# Mutating a minibinder against a DUF4142 protein

The target was a DUF4142 domain-containing protein from Spirosoma validum.

Target sequence: MTVSLFSQSDTTQFNSFSQYLMLEVAKEGMMQLEVSKVALQKATNPEVRELAQAEVEEQTGLLAKLKEIADAKGITLPASPDPETQAMVTKLQGMSGGSLDKMYVSESGVKGHEKLDKVMSTVESTASDASLKGVARAAHPLVKTHLTVAKQIVNKL

Starting binder sequence: MDEELREQLEELKDNLKEMRDDFKDNPEDGIYRRQIRLKIILGKMIKKNFEPNGMDISDVEEIIEEMEELLQ

Predicted starting complex, target first:
């Protein structure tokens, strides 16, 4: 990258570190999207279905925004879920009833959103790219809200 | 345990207020509009989870109503 009018070190770290963070957000977003689609198809608990529907909508929007940023920067996002996501999807597809509800909310809703909370904090505090920071700033409060709801639901399951 | 629940509720209220304010500042930005709609859905789920625990959620209800008006 040629030196920008602002700083060459910022431009270099910005591209490499922003790419790493963008890929991490995309990977986590793809996991949440895919496992939530399974929960939406299979969960019968109304609160679990509502949580899954909210997650599908949020992660679809997040990934679309990330693709817009990635395209503008010439960065390729993952085209398909990673092996960890595929394993979780397969496991959920083999489950039903209360066992599926508990697995989805505890693994995706709680543990997954604890991880997303940390990823969004890292993007907000360390990324120099304004577009990526903007995505994290917009998404982070929703991640925290989702986590709070998931914690309350799992206690009832 | 009550302290953890209070902390969760206060953090939730703060997050909802931040989203409301961001939307007011950026009403034409589609990402904020979608997030407001999602927050309303999640806010209603929060009512279902906190009210049985005897917690006062009137501030959450007020924010949700304000956000619904902003979407119109």
């Amino acid at each position: 990258m040629t030196v920008s009018l602002f700083s060459q070190s910022d431009t270099t770290q910005f591209n490499s570190f922003s790419q790493y963070l963008m890929l991490e957000v995309a990977k986590e977003g793809m996991m949440q999207l895919e496992v939530s689609k399974v929960a939406l198809q299979k969960a019968t608990n109304p609160e679990v279905r509502e949580l899954a529907q909210a997650e599908v909508e949020e992660q679809t929007g997040l990934l679309a925004k990330l693709k817009e940023i990635a395209d503008a920067k010439g960065i390729t996002l993952p085209a398909s879920p990673d092996p960890e996501t595929q394993a979780m999807v397969t496991k959920l597809q083999g489950m039903s009833g209360g066992s599926l509800d508990k697995m989805y909310v505890s693994e995706s809703g709680v543990k997954g959103h604890e991880k997303l909370d940390k990823v969004m904090s890292t993007v907000e505090s360390t990324a120099s790219d304004a577009s990526l920071k903007g995505v994290a700033r917009a998404a982070h409060p929703l991640v925290k809200t989702h986590l709070t709801v998931a914690k309350q639901i799992v206690n009832k399951l | 345990m009550d302290e953890e629940l209070r902390e969760q509720l206060e953090e939730l209220k703060d997050n909802l207020k931040e989203m409301r304010d961001d939307f007011k500042d950026n009403p034409e930005d589609g990402i904020y509009r979608r997030q407001i709609r999602l927050k309303i859905i999640l806010g209603k789920m929060i009512k279902k989870n906190f009210e049985p625990n005897g917690m006062d959620i009137s501030d959450v209800e007020e924010i949700i109503e304000e956000m619904e008006e902003l979407l119109q």

All structures and mutational effects described here were computed, and none was measured in an experiment.

1. The first mutation was N49D, in binder helix 2, where N49 lay against target Q152 and hydrogen-bonded to target K156. It was predicted to destabilize the complex, so the starting design remained the reference, the best design so far. The mutant could not be placed reliably on the target, leaving the cause uncertain. Aspartate cannot donate a side-chain hydrogen bond, and its charge may have been unwelcome near target E47.

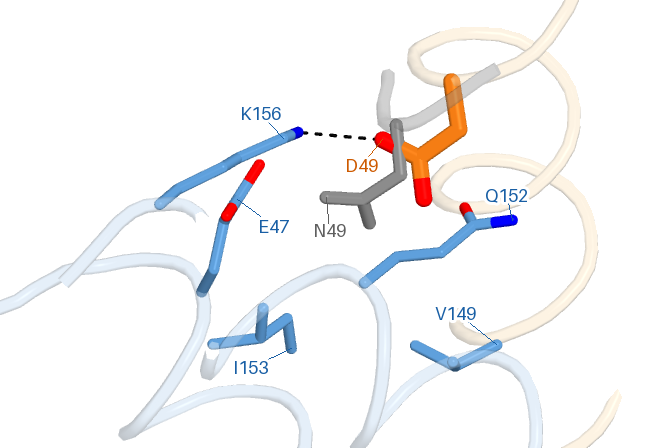
N49D, with the old side chain in gray, the new one in orange, and target residues including E47, Q152 and K156 in blue. Throughout, dashed lines are the polar contacts of just the one model drawn; a bond that most other predictions lack is treated as absent in the text.

2. D22E/I31Y altered two binder helices: D22 in helix 1 formed a salt bridge with target R137, and I31 in helix 2 touched target K65. The pair was predicted to stabilize the complex and became the reference. E22 kept the bridge, Y31 spread across target G61, K65 and A138, and binder D29 and R37 gained bridges to target K65 and E57, respectively. The larger ring may have covered the surface better, but neither mutation was tested alone.

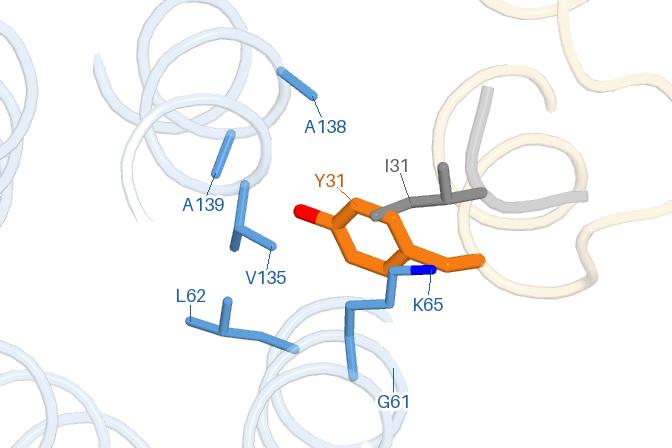
I31Y beside target G61, K65 and A138.

3. In E11L/Y31F, leucine replaced a helix 1 glutamate that bridged to target K144, and the ring lying on target G61, K65 and A138 lost its hydroxyl. Predicted stability hardly changed, and the reference stood. L11 only grazed target T148, while F31 added target L62 and V135. The extra packing might have offset the lost bridge, or both changes might have mattered little.

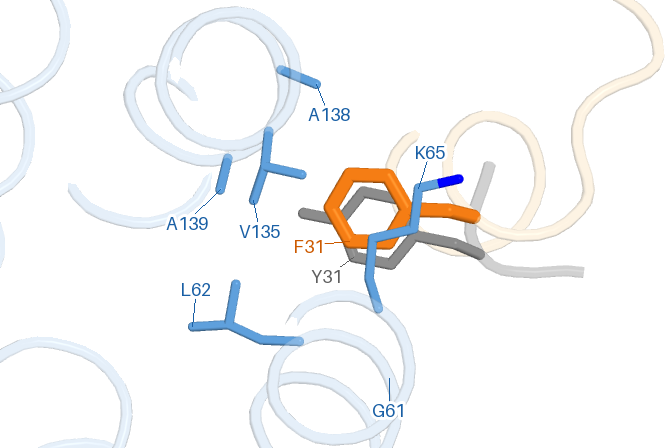
Y31F among target G61, L62, K65, V135 and A138.

4. L38T shortened a helix 2 residue that rested on target A54, E57, E58 and L142. The complex was predicted to be about as stable as before, so leucine stayed. T38 lost target E57 but kept the other three partners and hydrogen-bonded to the backbone of target E58, which perhaps compensated for its smaller nonpolar surface.

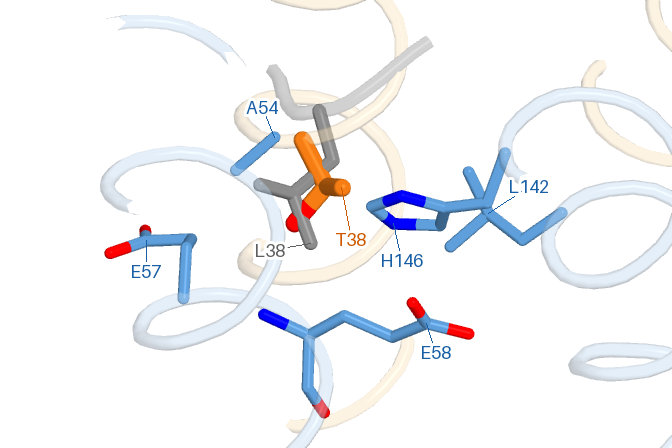
L38T with target A54, E57, E58 and L142.

5. K48R exchanged one positive residue for another late in helix 2, where K48 formed a salt bridge with target E50. No appreciable change in stability was predicted, and the mutation was set aside. Arginine made the same bridge, suggesting that either cation could serve.

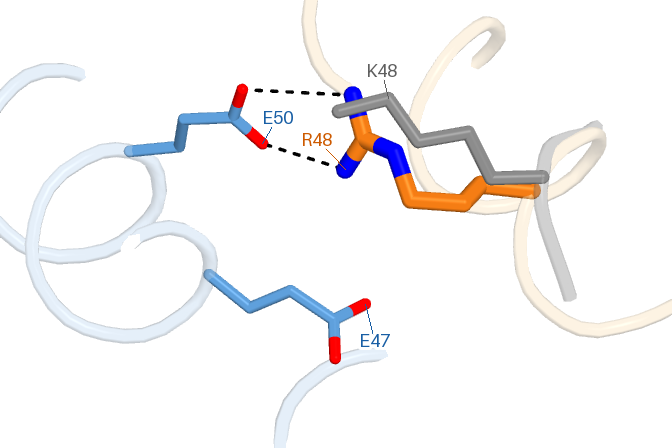
K48R near target E47 and E50.

6. Y31Q put a flexible amide in place of the ring covering target G61, K65 and A138. This was predicted neither to stabilize nor to destabilize the complex, and tyrosine was retained. Q31 merely brushed target G61 and A64, and the bridge from binder D29 to target K65 disappeared. The contacts did not explain why these losses were tolerated.

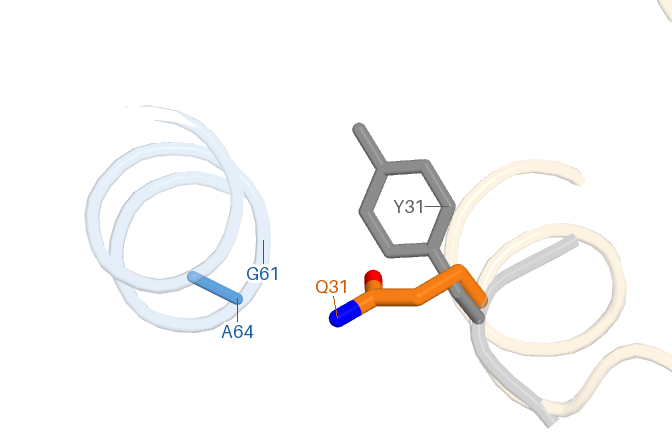
Y31Q near target G61 and A64, with the old binder superimposed on the new pose.

7. K39Q removed a charge from the middle of helix 2, where K39 lay against target P141 and L142. It was predicted to stabilize the complex greatly and gave a new reference. Q39 contacted target L142 and T145 and hydrogen-bonded to the latter. Elsewhere, binder Q8 gained a hydrogen bond to target Q152, while binder E11 lost its bridge to target K144. Shielding an unpaired charge from water is costly, so a neutral amide with a bonding partner probably suited this largely nonpolar patch better.

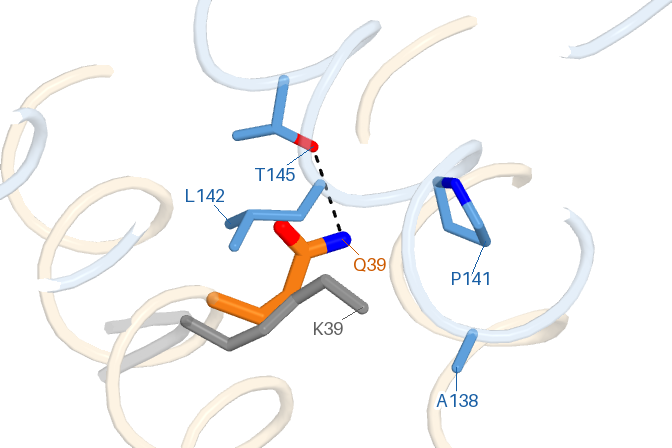
K39Q facing target P141, L142 and T145.

8. E18Y replaced a helix 1 glutamate that touched target P141 and sat close to the like charge of target E124. Predicted stability stayed level, and the reference was unchanged. Y18 still touched target P141, but binder Y32 lost its hydrogen bond to the backbone of target G134. Any relief of repulsion was apparently small or offset.

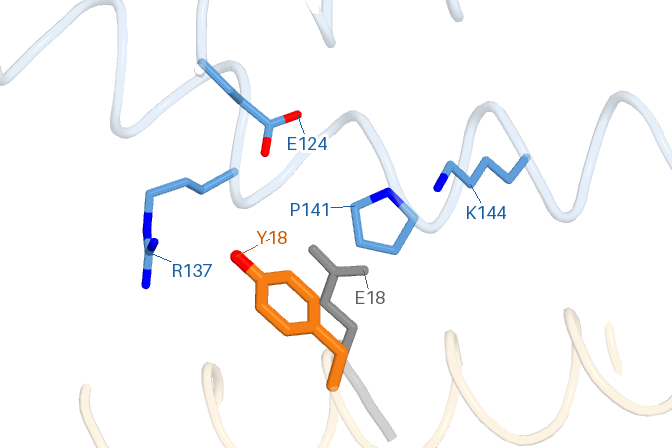
E18Y with target E124, R137, P141 and K144.

9. E22G removed the side chain that lay along target R137 and formed a salt bridge with it. The prediction was for essentially unchanged stability, and glycine was not adopted. G22 made no lasting contact with the target. The bridge may have contributed little here, as is common for ion pairs exposed to water.

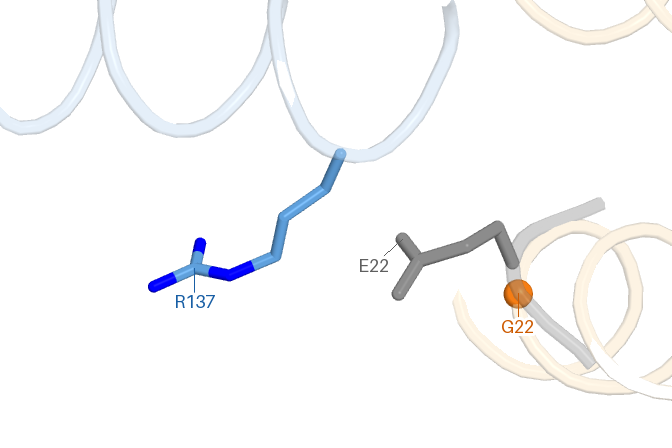
E22G opposite target R137.

10. Y31H/M45N changed both ends of helix 2. Y31 now covered target G61, L62, K65 and A138, while M45 touched target E50 and V149. A large destabilization was predicted, and the pair was discarded. H31 only skimmed target V135 and A138, and N45 traded its packing for a hydrogen bond to target E50. Reduced nonpolar contact at both sites was a likely cause, though the share of each was unknown.

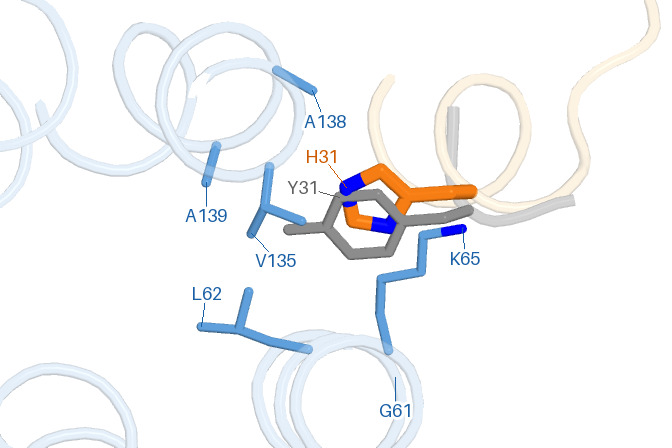
Y31H among target G61, L62, K65, V135 and A138.

11. E11D shortened a side chain that by now made only glancing contact with target T148. The mutation was predicted to stabilize the complex and was carried forward. D11 had no persistent target partner, but binder Y31 gained contact with target V135, and binder Q35 with target A138. The benefit was presumably indirect, perhaps a small shift in how the binder sat.

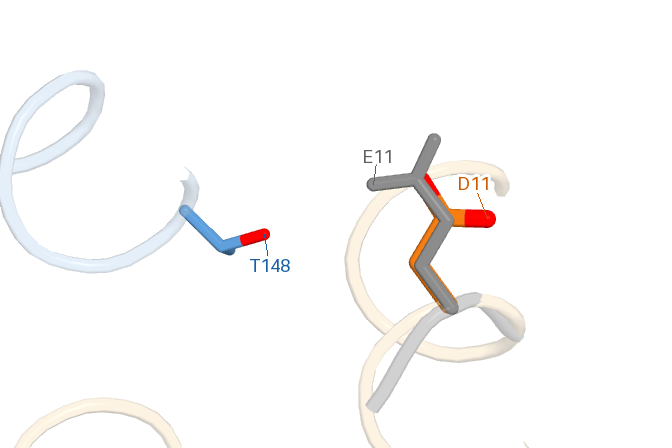
E11D and target T148.

12. Y31F, this time alone, took the hydroxyl from the ring that contacted target G61, L62, K65, V135 and A138. It was predicted to destabilize the complex, so tyrosine stayed. F31 kept all five partners, but binder Q35 lost its packing and backbone hydrogen bond with target A138. The hydroxyl may have helped to seat this region. The neutral result in step 3 involved a different reference and a second mutation, either of which could have masked a cost.

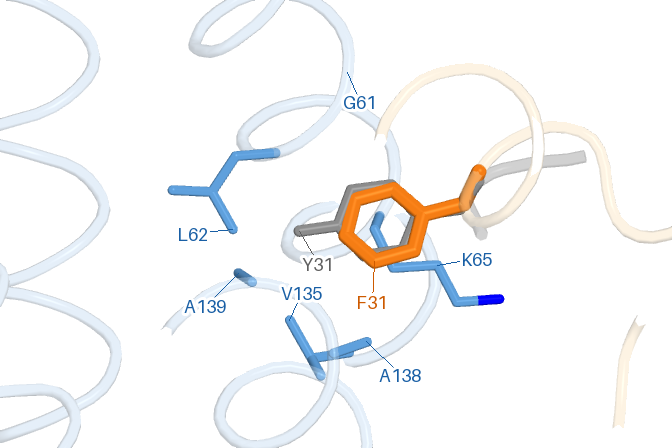
Y31F against target G61, L62, K65, V135 and A138.

13. E22D/K48R preserved both charges. E22 bridged to target R137, whereas K48 now scarcely reached target E50. Together the mutations were predicted to destabilize the complex and were dropped. Both new residues formed salt bridges with those partners, but binder D29, Y31 and Y32 lost their respective contacts with target K65, V135 and G134. These losses may have mattered, although two of them had been tolerated in step 9.

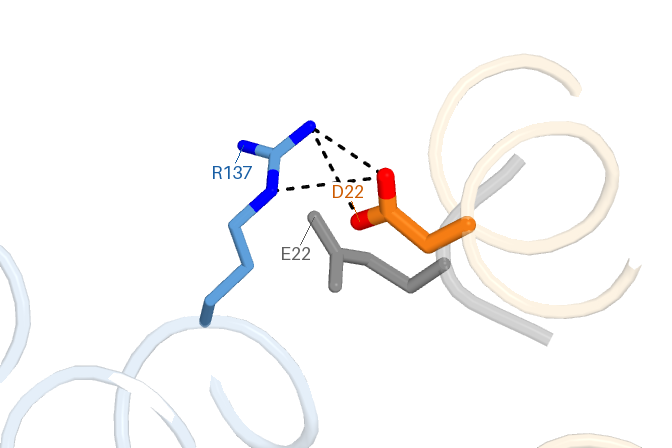
E22D beside target R137.

14. E18K/Y31M reversed a charge next to target P141 and replaced the ring spanning target G61, L62, K65, V135 and A138. Destabilization was predicted, and the reference held. K18 still touched target P141. M31 reached only target V135, A138 and A139, and the salt bridges of binder E22 and D29 were lost. Withdrawal from the target helix bearing K65 might have contributed, but Y31Q had shed contacts without penalty, and the charge reversal could also have been responsible.

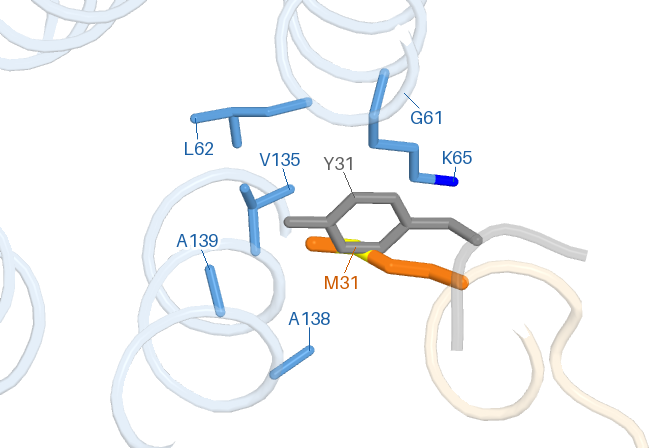
Y31M with target K65, V135, A138 and A139.

15. In Q35M/D59Q, the first mutation replaced a helix 2 glutamine that touched target A138 and hydrogen-bonded to its backbone. The second lay in helix 3, where D59 had no regular target contact. The pair was predicted to stabilize the complex and became the reference. M35 rested on target E58, Q59 remained out of contact, and binder Y31 and Q39 gained hydrogen bonds to the backbones of target V135 and P141, respectively. Methionine may have let its neighbors settle better, though an effect of D59Q could not be excluded.

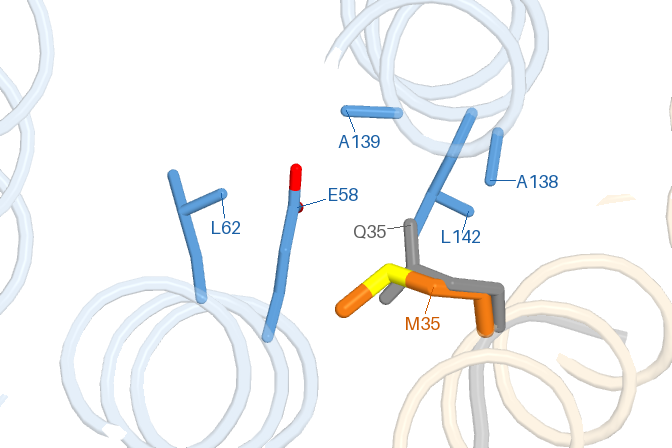
Q35M among target E58, L62, A138 and L142.

16. Y32F removed the hydroxyl from a helix 2 tyrosine that lay on target A138 and hydrogen-bonded to the backbone of target G134. The change was predicted to destabilize the complex and was rejected. F32 kept the packing, and no other contacts changed, so the missing hydrogen bond was the likely cause.

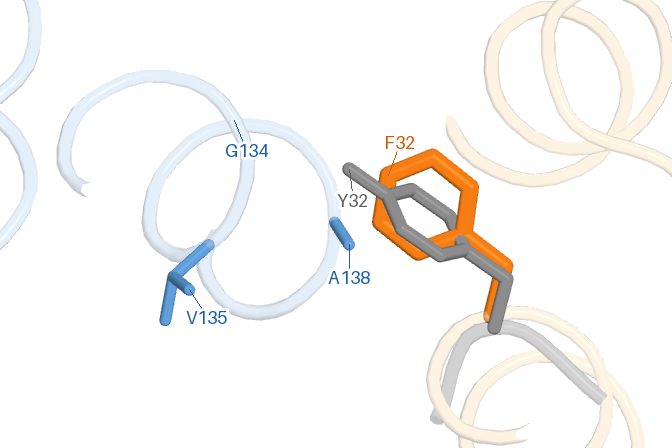
Y32F next to target G134, V135 and A138.

17. Q8R introduced a longer, charged side chain early in helix 1, where Q8 touched target T148 and hydrogen-bonded to target Q152. A less stable complex was predicted, and glutamine was kept. R8 found no steady partner, and binder N49 also lost its hydrogen bond to target Q152. Disruption of this polar cluster probably outweighed gains elsewhere, including a bridge from binder E18 to target K144.

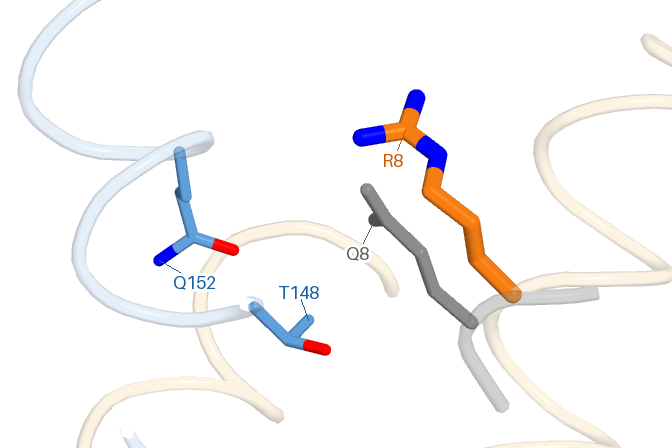
Q8R near target T148 and Q152.

18. L38I moved the branch point of the side chain resting on target A54, E57, E58 and L142. Predicted stability was much the same, and the reference was retained. I38 lost target A54, while binder L42 gained target T145. As with threonine, the site appeared to accept a modest change of shape.

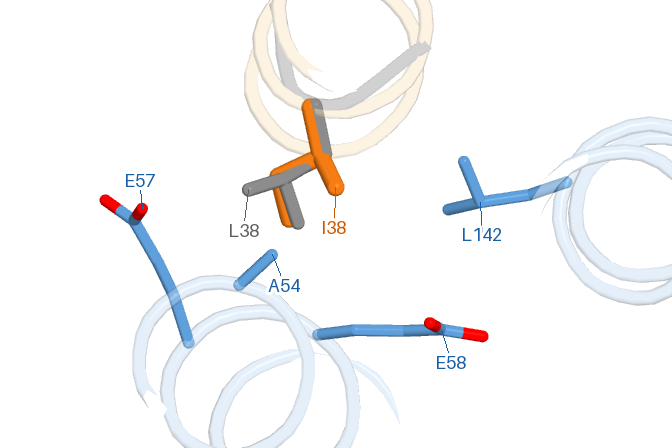
L38I against target A54, E57, E58 and L142.

The best design was the reference from step 15. It carried E11D/D22E/I31Y/Q35M/K39Q/D59Q and was predicted to form a far more stable complex than the starting design, with a confidently modeled interface.

Final binder sequence: MDEELREQLEDLKDNLKEMRDEFKDNPEDGYYRRMIRLQIILGKMIKKNFEPNGMDISQVEEIIEEMEELLQ

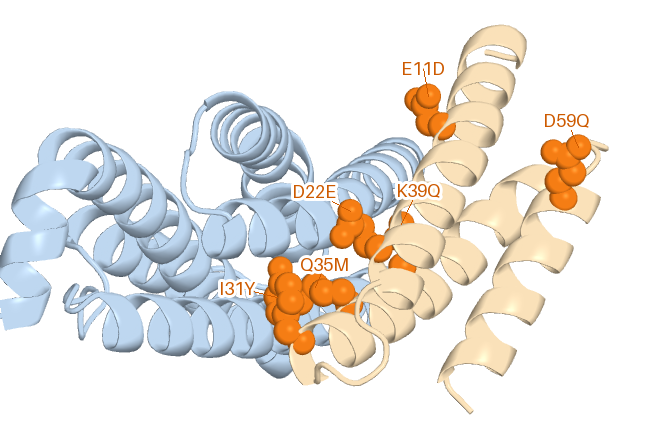
The final complex, with the target in pale blue, the binder in pale orange, and side chains that differ from the start as orange spheres.

Against this target, the predictions favored a binder whose helix 2 supplied nonpolar packing bordered by hydrogen bonds. Binder L38, L42, M45 and I46 covered the surface around target A54, L142 and V149, with position 38 also accepting threonine or isoleucine. The clearest single gain came from neutral glutamine at binder position 39, bonding to target T145. Tyrosine was preferred to phenylalanine at binder positions 31 and 32, where both tyrosines ultimately bonded to the target backbone, although glutamine was tolerated at 31 in an earlier reference. The amides of binder Q8 and N49 suited the region around target Q152. Aspartate was favored over glutamate at binder position 11, and methionine at 35 was favored in combination with D59Q.

The predictions argued against lysine at binder position 39, arginine at 8, aspartate at 49, and smaller polar residues at 31 and 45 together. The pairs E22D/K48R and E18K/Y31M were also disfavored. Single changes to the binder's charged residues at 18, 22 and 48 offered no predicted gain.